# Designing a nanobody against a Herbaspirillum helix-hairpin-helix protein

The target is a helix-hairpin-helix domain-containing protein from Herbaspirillum, possibly just one domain of it. The site in question combines helical surfaces with neighbouring loops and the N-terminal tail.

Target sequence: MQTTRFSPAEHAQLRMLPGVGEGLVRRLERCGIASLAELARLDTVALTARLALANCSHCWETSPKARRLAEAVIGLAQRHAAAI

The binder is a 125-residue nanobody that starts as: EVQLVESGGGLVQPGGSLRLSCAASGVTGPIKLMGWFRQAPGKGREFVATHINFNGADRTNYADSVKGRFTISRDNAGNSVYLQMNSLRAEDTAVYYCLFIIQSSSGVLRFDDYWGQGTQVTVSS

Every structure and outcome here is a computed view of the interface, and none is a laboratory measurement. Numbering is sequential along each chain and follows no antibody scheme. Each variant is compared with the baseline, the best design up to that point. The first baseline is the starting nanobody, which has no reliable placement on the target.

## 1. R59Q, L109M and D113I

With R59Q in CDR2 and L109M and D113I in CDR3, this is predicted to be a worse binder. The mutations remove a positive and a negative charge and trade a branched side chain for a flexible one. Neither design docks convincingly, so contacts cannot explain the loss.

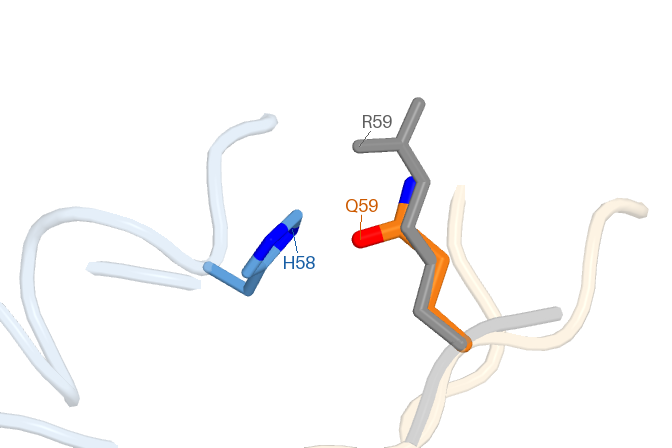
R59Q near target H58, with the old binder laid onto the new pose, the old side chain in gray, the new one in orange and the target in blue. Throughout, dashed lines are the polar contacts of just the one model drawn; a bond that most other predictions lack is treated as absent in the text.

## 2. R59Y

Upon R59Y, the complex is predicted to form less readily. An aromatic ring replaces the long, charged CDR2 side chain, and the pose remains uncertain. The mutation stands alone, so arginine seems preferable here, though I cannot give a structural reason.

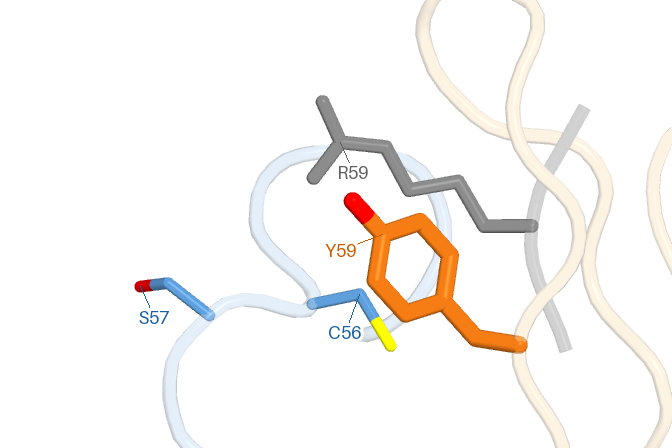
R59Y with target C56 and S57.

## 3. I101Y, L109N and F111D

The variant carrying I101Y, L109N and F111D is predicted to show weaker binding than the baseline. All three put polar groups at hydrophobic CDR3 positions. The loop may need that greasy surface, but without a settled pose this is only a guess.

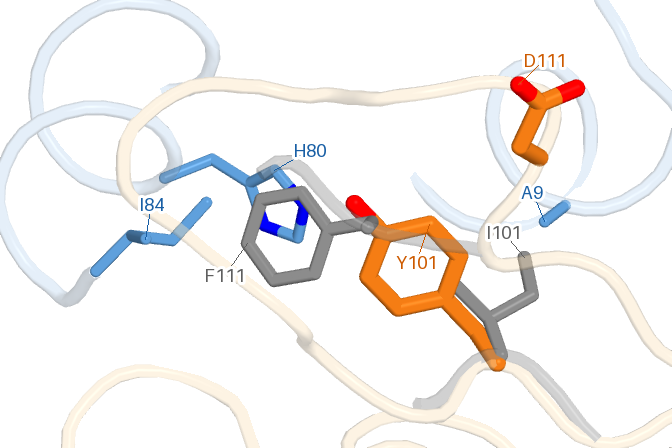
I101Y and F111D with target A9, H80 and I84, the old binder laid onto the new pose.

## 4. L99M, I101Y and D113W

Combining L99M, I101Y and D113W in CDR3 is expected to lower affinity. The loop gains aromatic bulk and loses an acid, yet still finds no definite seat. No single mutation can be blamed, and the starting design remains the baseline.

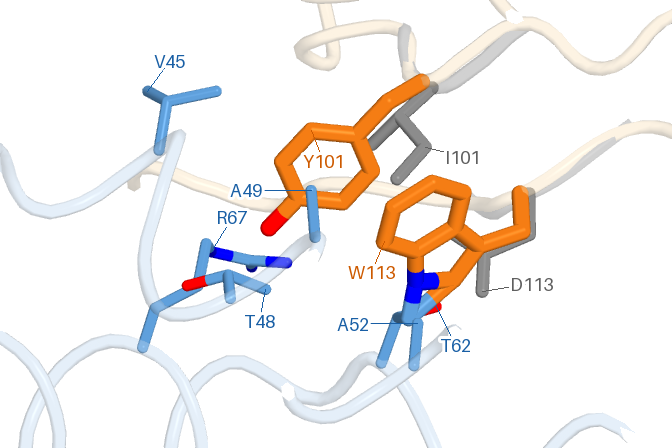
D113W and I101Y with target V45, T48, A49, A52, T62 and R67, the old binder laid onto the new pose.

## 5. G107K

G107K in CDR3: a far better binder, by prediction. The nanobody now takes a defined pose, with a backbone-to-backbone hydrogen bond between its K107 and target Q2.

That bond does not use the lysine's charge. Glycine is unusually flexible, so my inference is that replacing it favors a loop shape able to pair with the target's tail. G107K is carried forward.

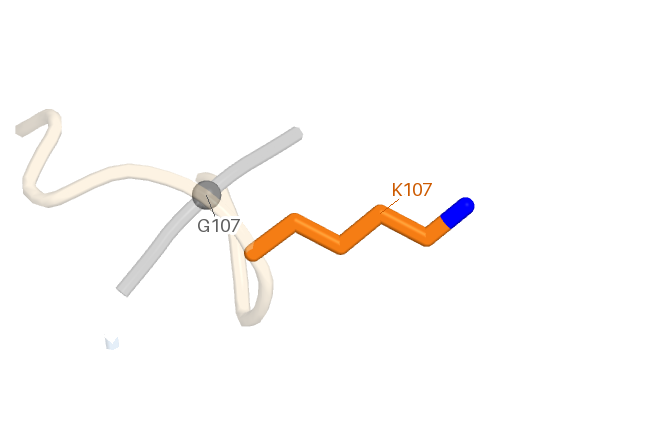
G107K, with the old binder laid onto the new pose and no target residue near enough to draw.

## 6. L33F

L33F in CDR1 makes predicted binding far weaker. The baseline's leucine rests against target A49 and L53, whereas the phenylalanine variant has no dependable pose. Both side chains are hydrophobic, so the ring's shape may be hard to accommodate in this version of the interface. Leucine stays.

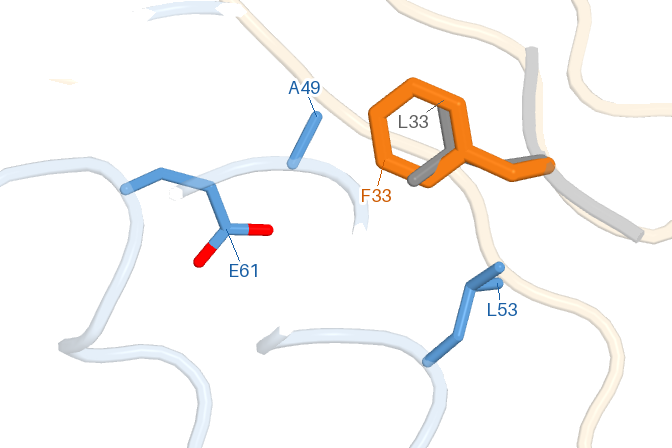
L33F laid onto the earlier design's pose, with target A49, L53 and E61.

## 7. I31T, F54W and F111L

With I31T, F54W and F111L, one in each CDR, this is expected to be a much worse binder. In the baseline, I31 has no persistent contact, F54 grazes target L53, and F111 lies against target C31 while its backbone hydrogen-bonds to target R50. The variant can no longer be placed reliably, and I cannot tell which mutation is responsible. The baseline is unchanged.

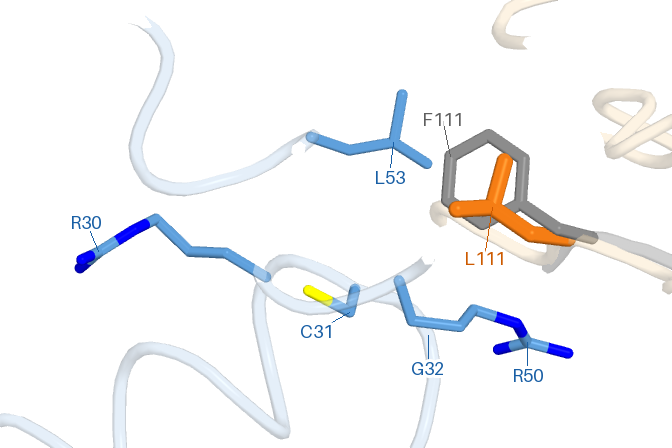
F111L with target R30, C31, G32, R50 and L53.

## 8. K32H, F54W and F111L

Upon K32H, F54W and F111L, the complex is predicted to form more readily. In CDR1, H32 only brushes target L53, as the lysine did, but the larger W54 now packs properly against that leucine. L111 keeps the backbone hydrogen bond to target R50 and moves its packing from target C31 to R50.

Other binder residues join in: I52 meets target L53, R59 hydrogen-bonds to the backbone of target A52, and L109 settles against target G32. Variant 7 shares F54W and F111L, so the contrast comes from adding H32, keeping I31, or both, although their contacts do not show why. All three mutations enter the baseline.

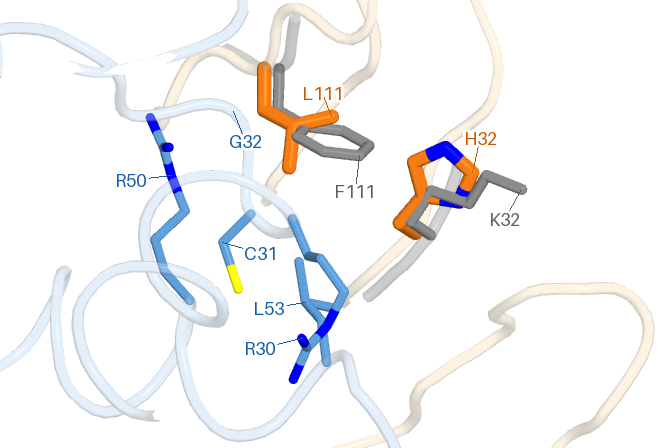
F111L and K32H with target R30, C31, G32, R50 and L53.

## 9. L109A

The L109A variant is predicted to bind far more weakly than the baseline. This CDR3 leucine covers target G32, while alanine touches target T3 instead. Glycine leaves the target backbone exposed for close packing, and a methyl group is probably too short to exploit it. A new hydrogen bond from binder W54 to the backbone of target L53 does not compensate.

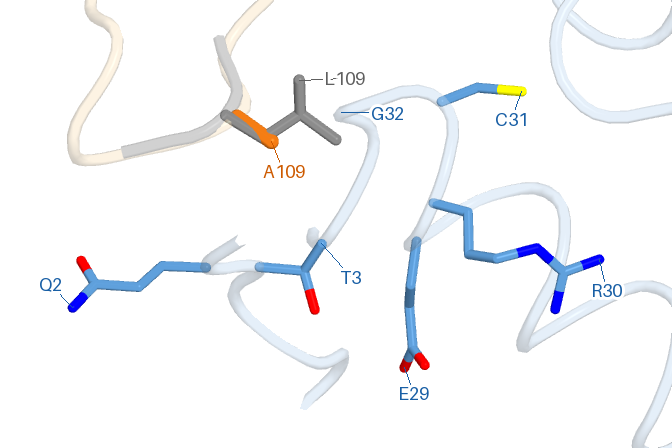
L109A with target Q2, T3, E29, R30, C31 and G32.

## 10. L111I

L111I in the binder is expected to lower affinity sharply. Leucine provides both packing and a backbone hydrogen bond to target R50, and with isoleucine the whole pose becomes uncertain. The two are isomers, which points to shape: isoleucine branches next to the backbone and may disturb the bond's geometry.

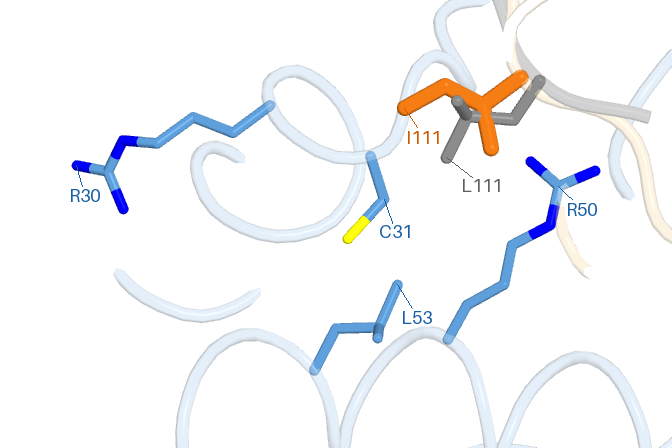
L111I with target R30, C31, R50 and L53.

## 11. I31T, I102R and K107Y

I31T in CDR1 with I102R and K107Y in CDR3: a far worse predicted binder. Positions 31 and 102 make no lasting target contact before or after. K107, which only skims target Q2 in this baseline, gives way to a tyrosine that skims target M1.

Binder L111 also loses its packing against target R50. That hints at a change in loop shape, though none of the mutations is isolated as the cause.

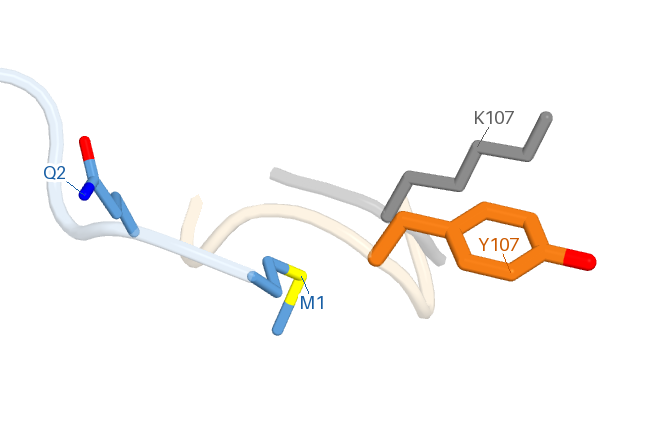
K107Y with target M1 and Q2.

## 12. W54I

W54I in CDR2 makes modelled binding much weaker. Tryptophan lies against target L53, and the isoleucine variant has no well-defined pose. Being hydrophobic is apparently not enough here, and the reach and broad face of the indole probably matter.

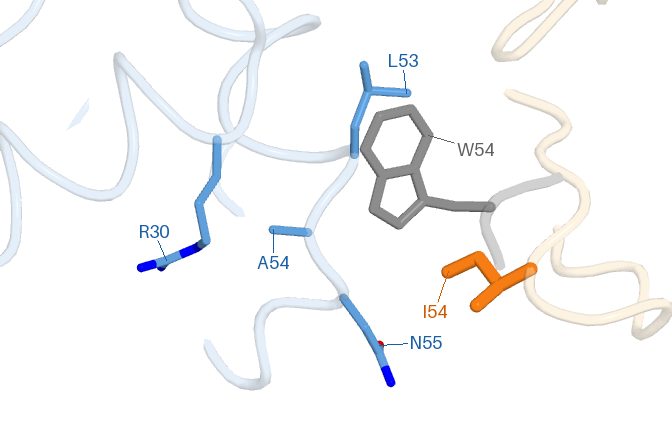
W54I laid onto the earlier design's pose, with target R30, L53, A54 and N55.

## 13. L111S

L111S is expected to give a far worse binder. The pose in which leucine engages target R50 is no longer reliably predicted. Serine could in principle make the same backbone hydrogen bond, but it offers little nonpolar surface. Together with L111I, this suggests that the position needs both hydrophobic bulk and a suitable shape.

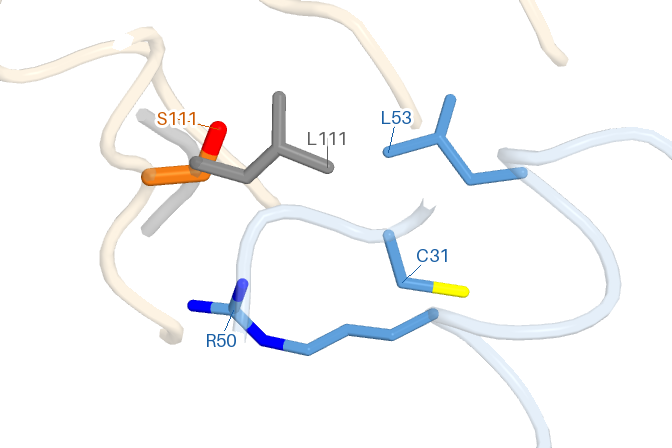
L111S with target C31, R50 and L53.

## 14. D113S

Upon D113S, the complex is predicted to form far less readily. The CDR3 aspartate sits against target A46 and R50 and forms a salt bridge with that arginine. With serine, the docking becomes uncertain. A neutral hydroxyl cannot replace the carboxylate, so the missing charge pair is the likely cause.

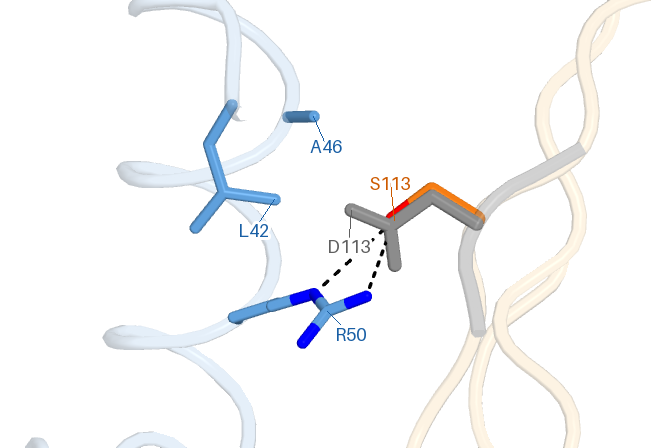
D113S with target L42, A46 and R50.

## 15. L33F

On the present baseline, the L33F variant is predicted to bind about as well as its parent. Phenylalanine keeps leucine's contacts with target A49 and L53 and also reaches target W60, while binder T50 loses its hydrogen bond to target E61. Gain and loss may cancel, and the mutation is not kept.

The same mutation is very costly in variant 6. The intervening K32H, F54W and F111L seem to make the ring tolerable, so a substitution has to be judged in its background.

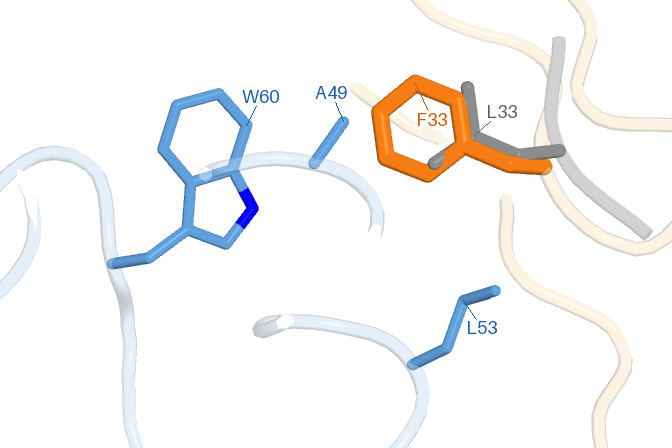
L33F with target A49, L53 and W60.

## 16. W54Y, K107G and V108T

W54Y, K107G and V108T together are expected to lower affinity greatly. Y54 still lies against target L53 and adds a hydrogen bond to the backbone of target R30. In CDR3, however, the light touches of K107 on target Q2 and of V108 on target Q2 and T4 disappear.

Elsewhere, binder N61 gains contact with target C59, and binder W115 loses its hydrogen bond to target D43. Variant 5 makes me suspect the return to glycine, but the other mutations may contribute.

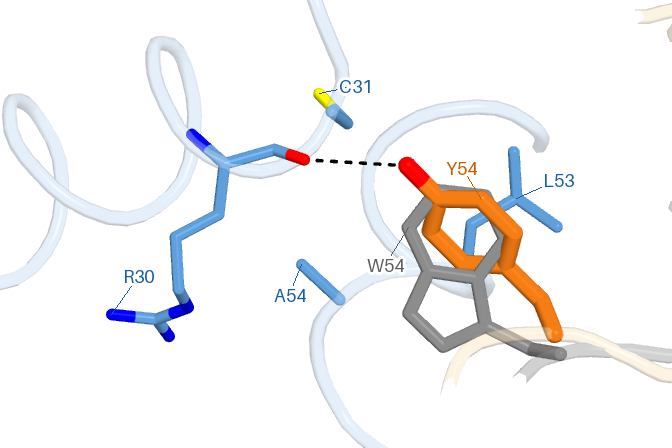
W54Y with target R30, C31, L53 and A54.

## 17. L33Y

L33Y in CDR1: a better binder, as modelled. Tyrosine preserves the packing against target A49 and L53, and it both contacts and hydrogen-bonds to target E61. Binder T50 loses its own bond to that glutamate.

Phenylalanine in variant 15 gives up the same bond without replacing it and only breaks even. The hydroxyl is therefore the likely source of the gain, offering a donor to an acid beside a hydrophobic patch. L33Y is carried forward.

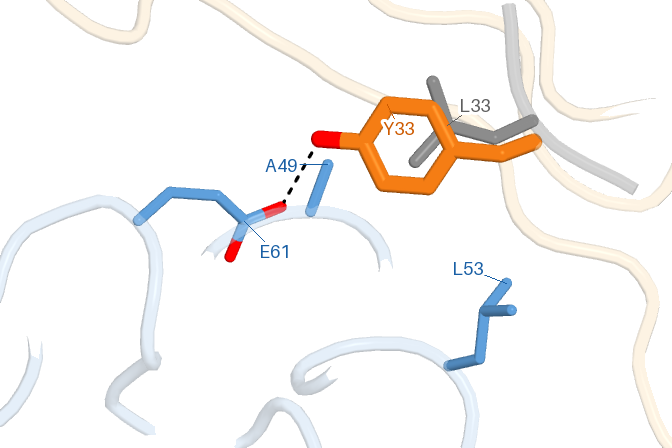
L33Y with target A49, L53 and E61.

## 18. R110K

R110K makes no appreciable difference to predicted binding. Neither residue holds a contact with the target, and the positive charge is conserved, which probably explains the tolerance at this CDR3 position. The baseline keeps arginine.

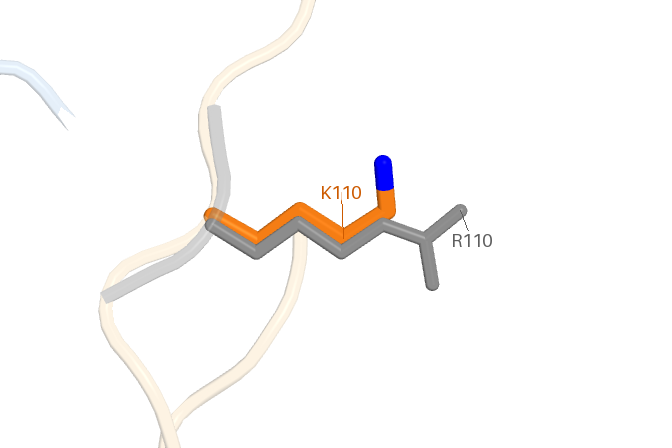
R110K, with no target residue near enough to draw.

## The final design

The best design is variant 17, which carries K32H, L33Y, F54W, G107K and F111L. It is predicted to bind far better than the start, with a confidently modelled interface.

Final sequence: EVQLVESGGGLVQPGGSLRLSCAASGVTGPIHYMGWFRQAPGKGREFVATHINWNGADRTNYADSVKGRFTISRDNAGNSVYLQMNSLRAEDTAVYYCLFIIQSSSKVLRLDDYWGQGTQVTVSS

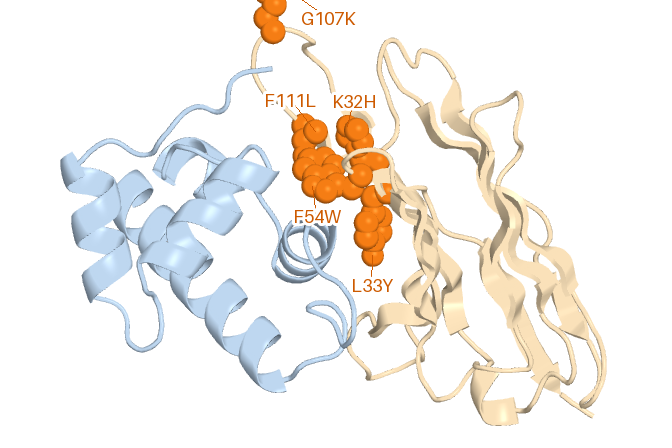
The whole final complex, with the target in pale blue, the binder in pale orange and the side chains that differ from the start as orange spheres.

## What this target wants from a binder

The predictions favor hydrophobic cover over the target's helical patch at A49, A52 and L53, supplied by binder Y33, I52, W54 and I101. Position 54 does best with a large aromatic, and position 33 with a ring that can also hydrogen-bond to target E61. Binder R59 bonds to the backbone of target A52 and L53. The framework helps too: F37 meets target V45, F47 meets target E61 and T62, and W115 covers target V45 and A46 while bonding to target D43.

Around target R50, the favored binder residues are an acid at 113 for the salt bridge and a leucine at 111 for packing and a backbone hydrogen bond. At the target's tail, binder K107 and L109 pair with the backbone of Q2, and L109 also packs against target M1, T3, R30 and G32.

The predictions argue against glycine at binder position 107, alanine at 109, serine at 111 or 113, and isoleucine at 54 or 111. I31T also deserves caution, since both variants containing it fare badly, although it is never tested alone. At these interface positions, the favored side chains appear to match the target in shape as well as polarity.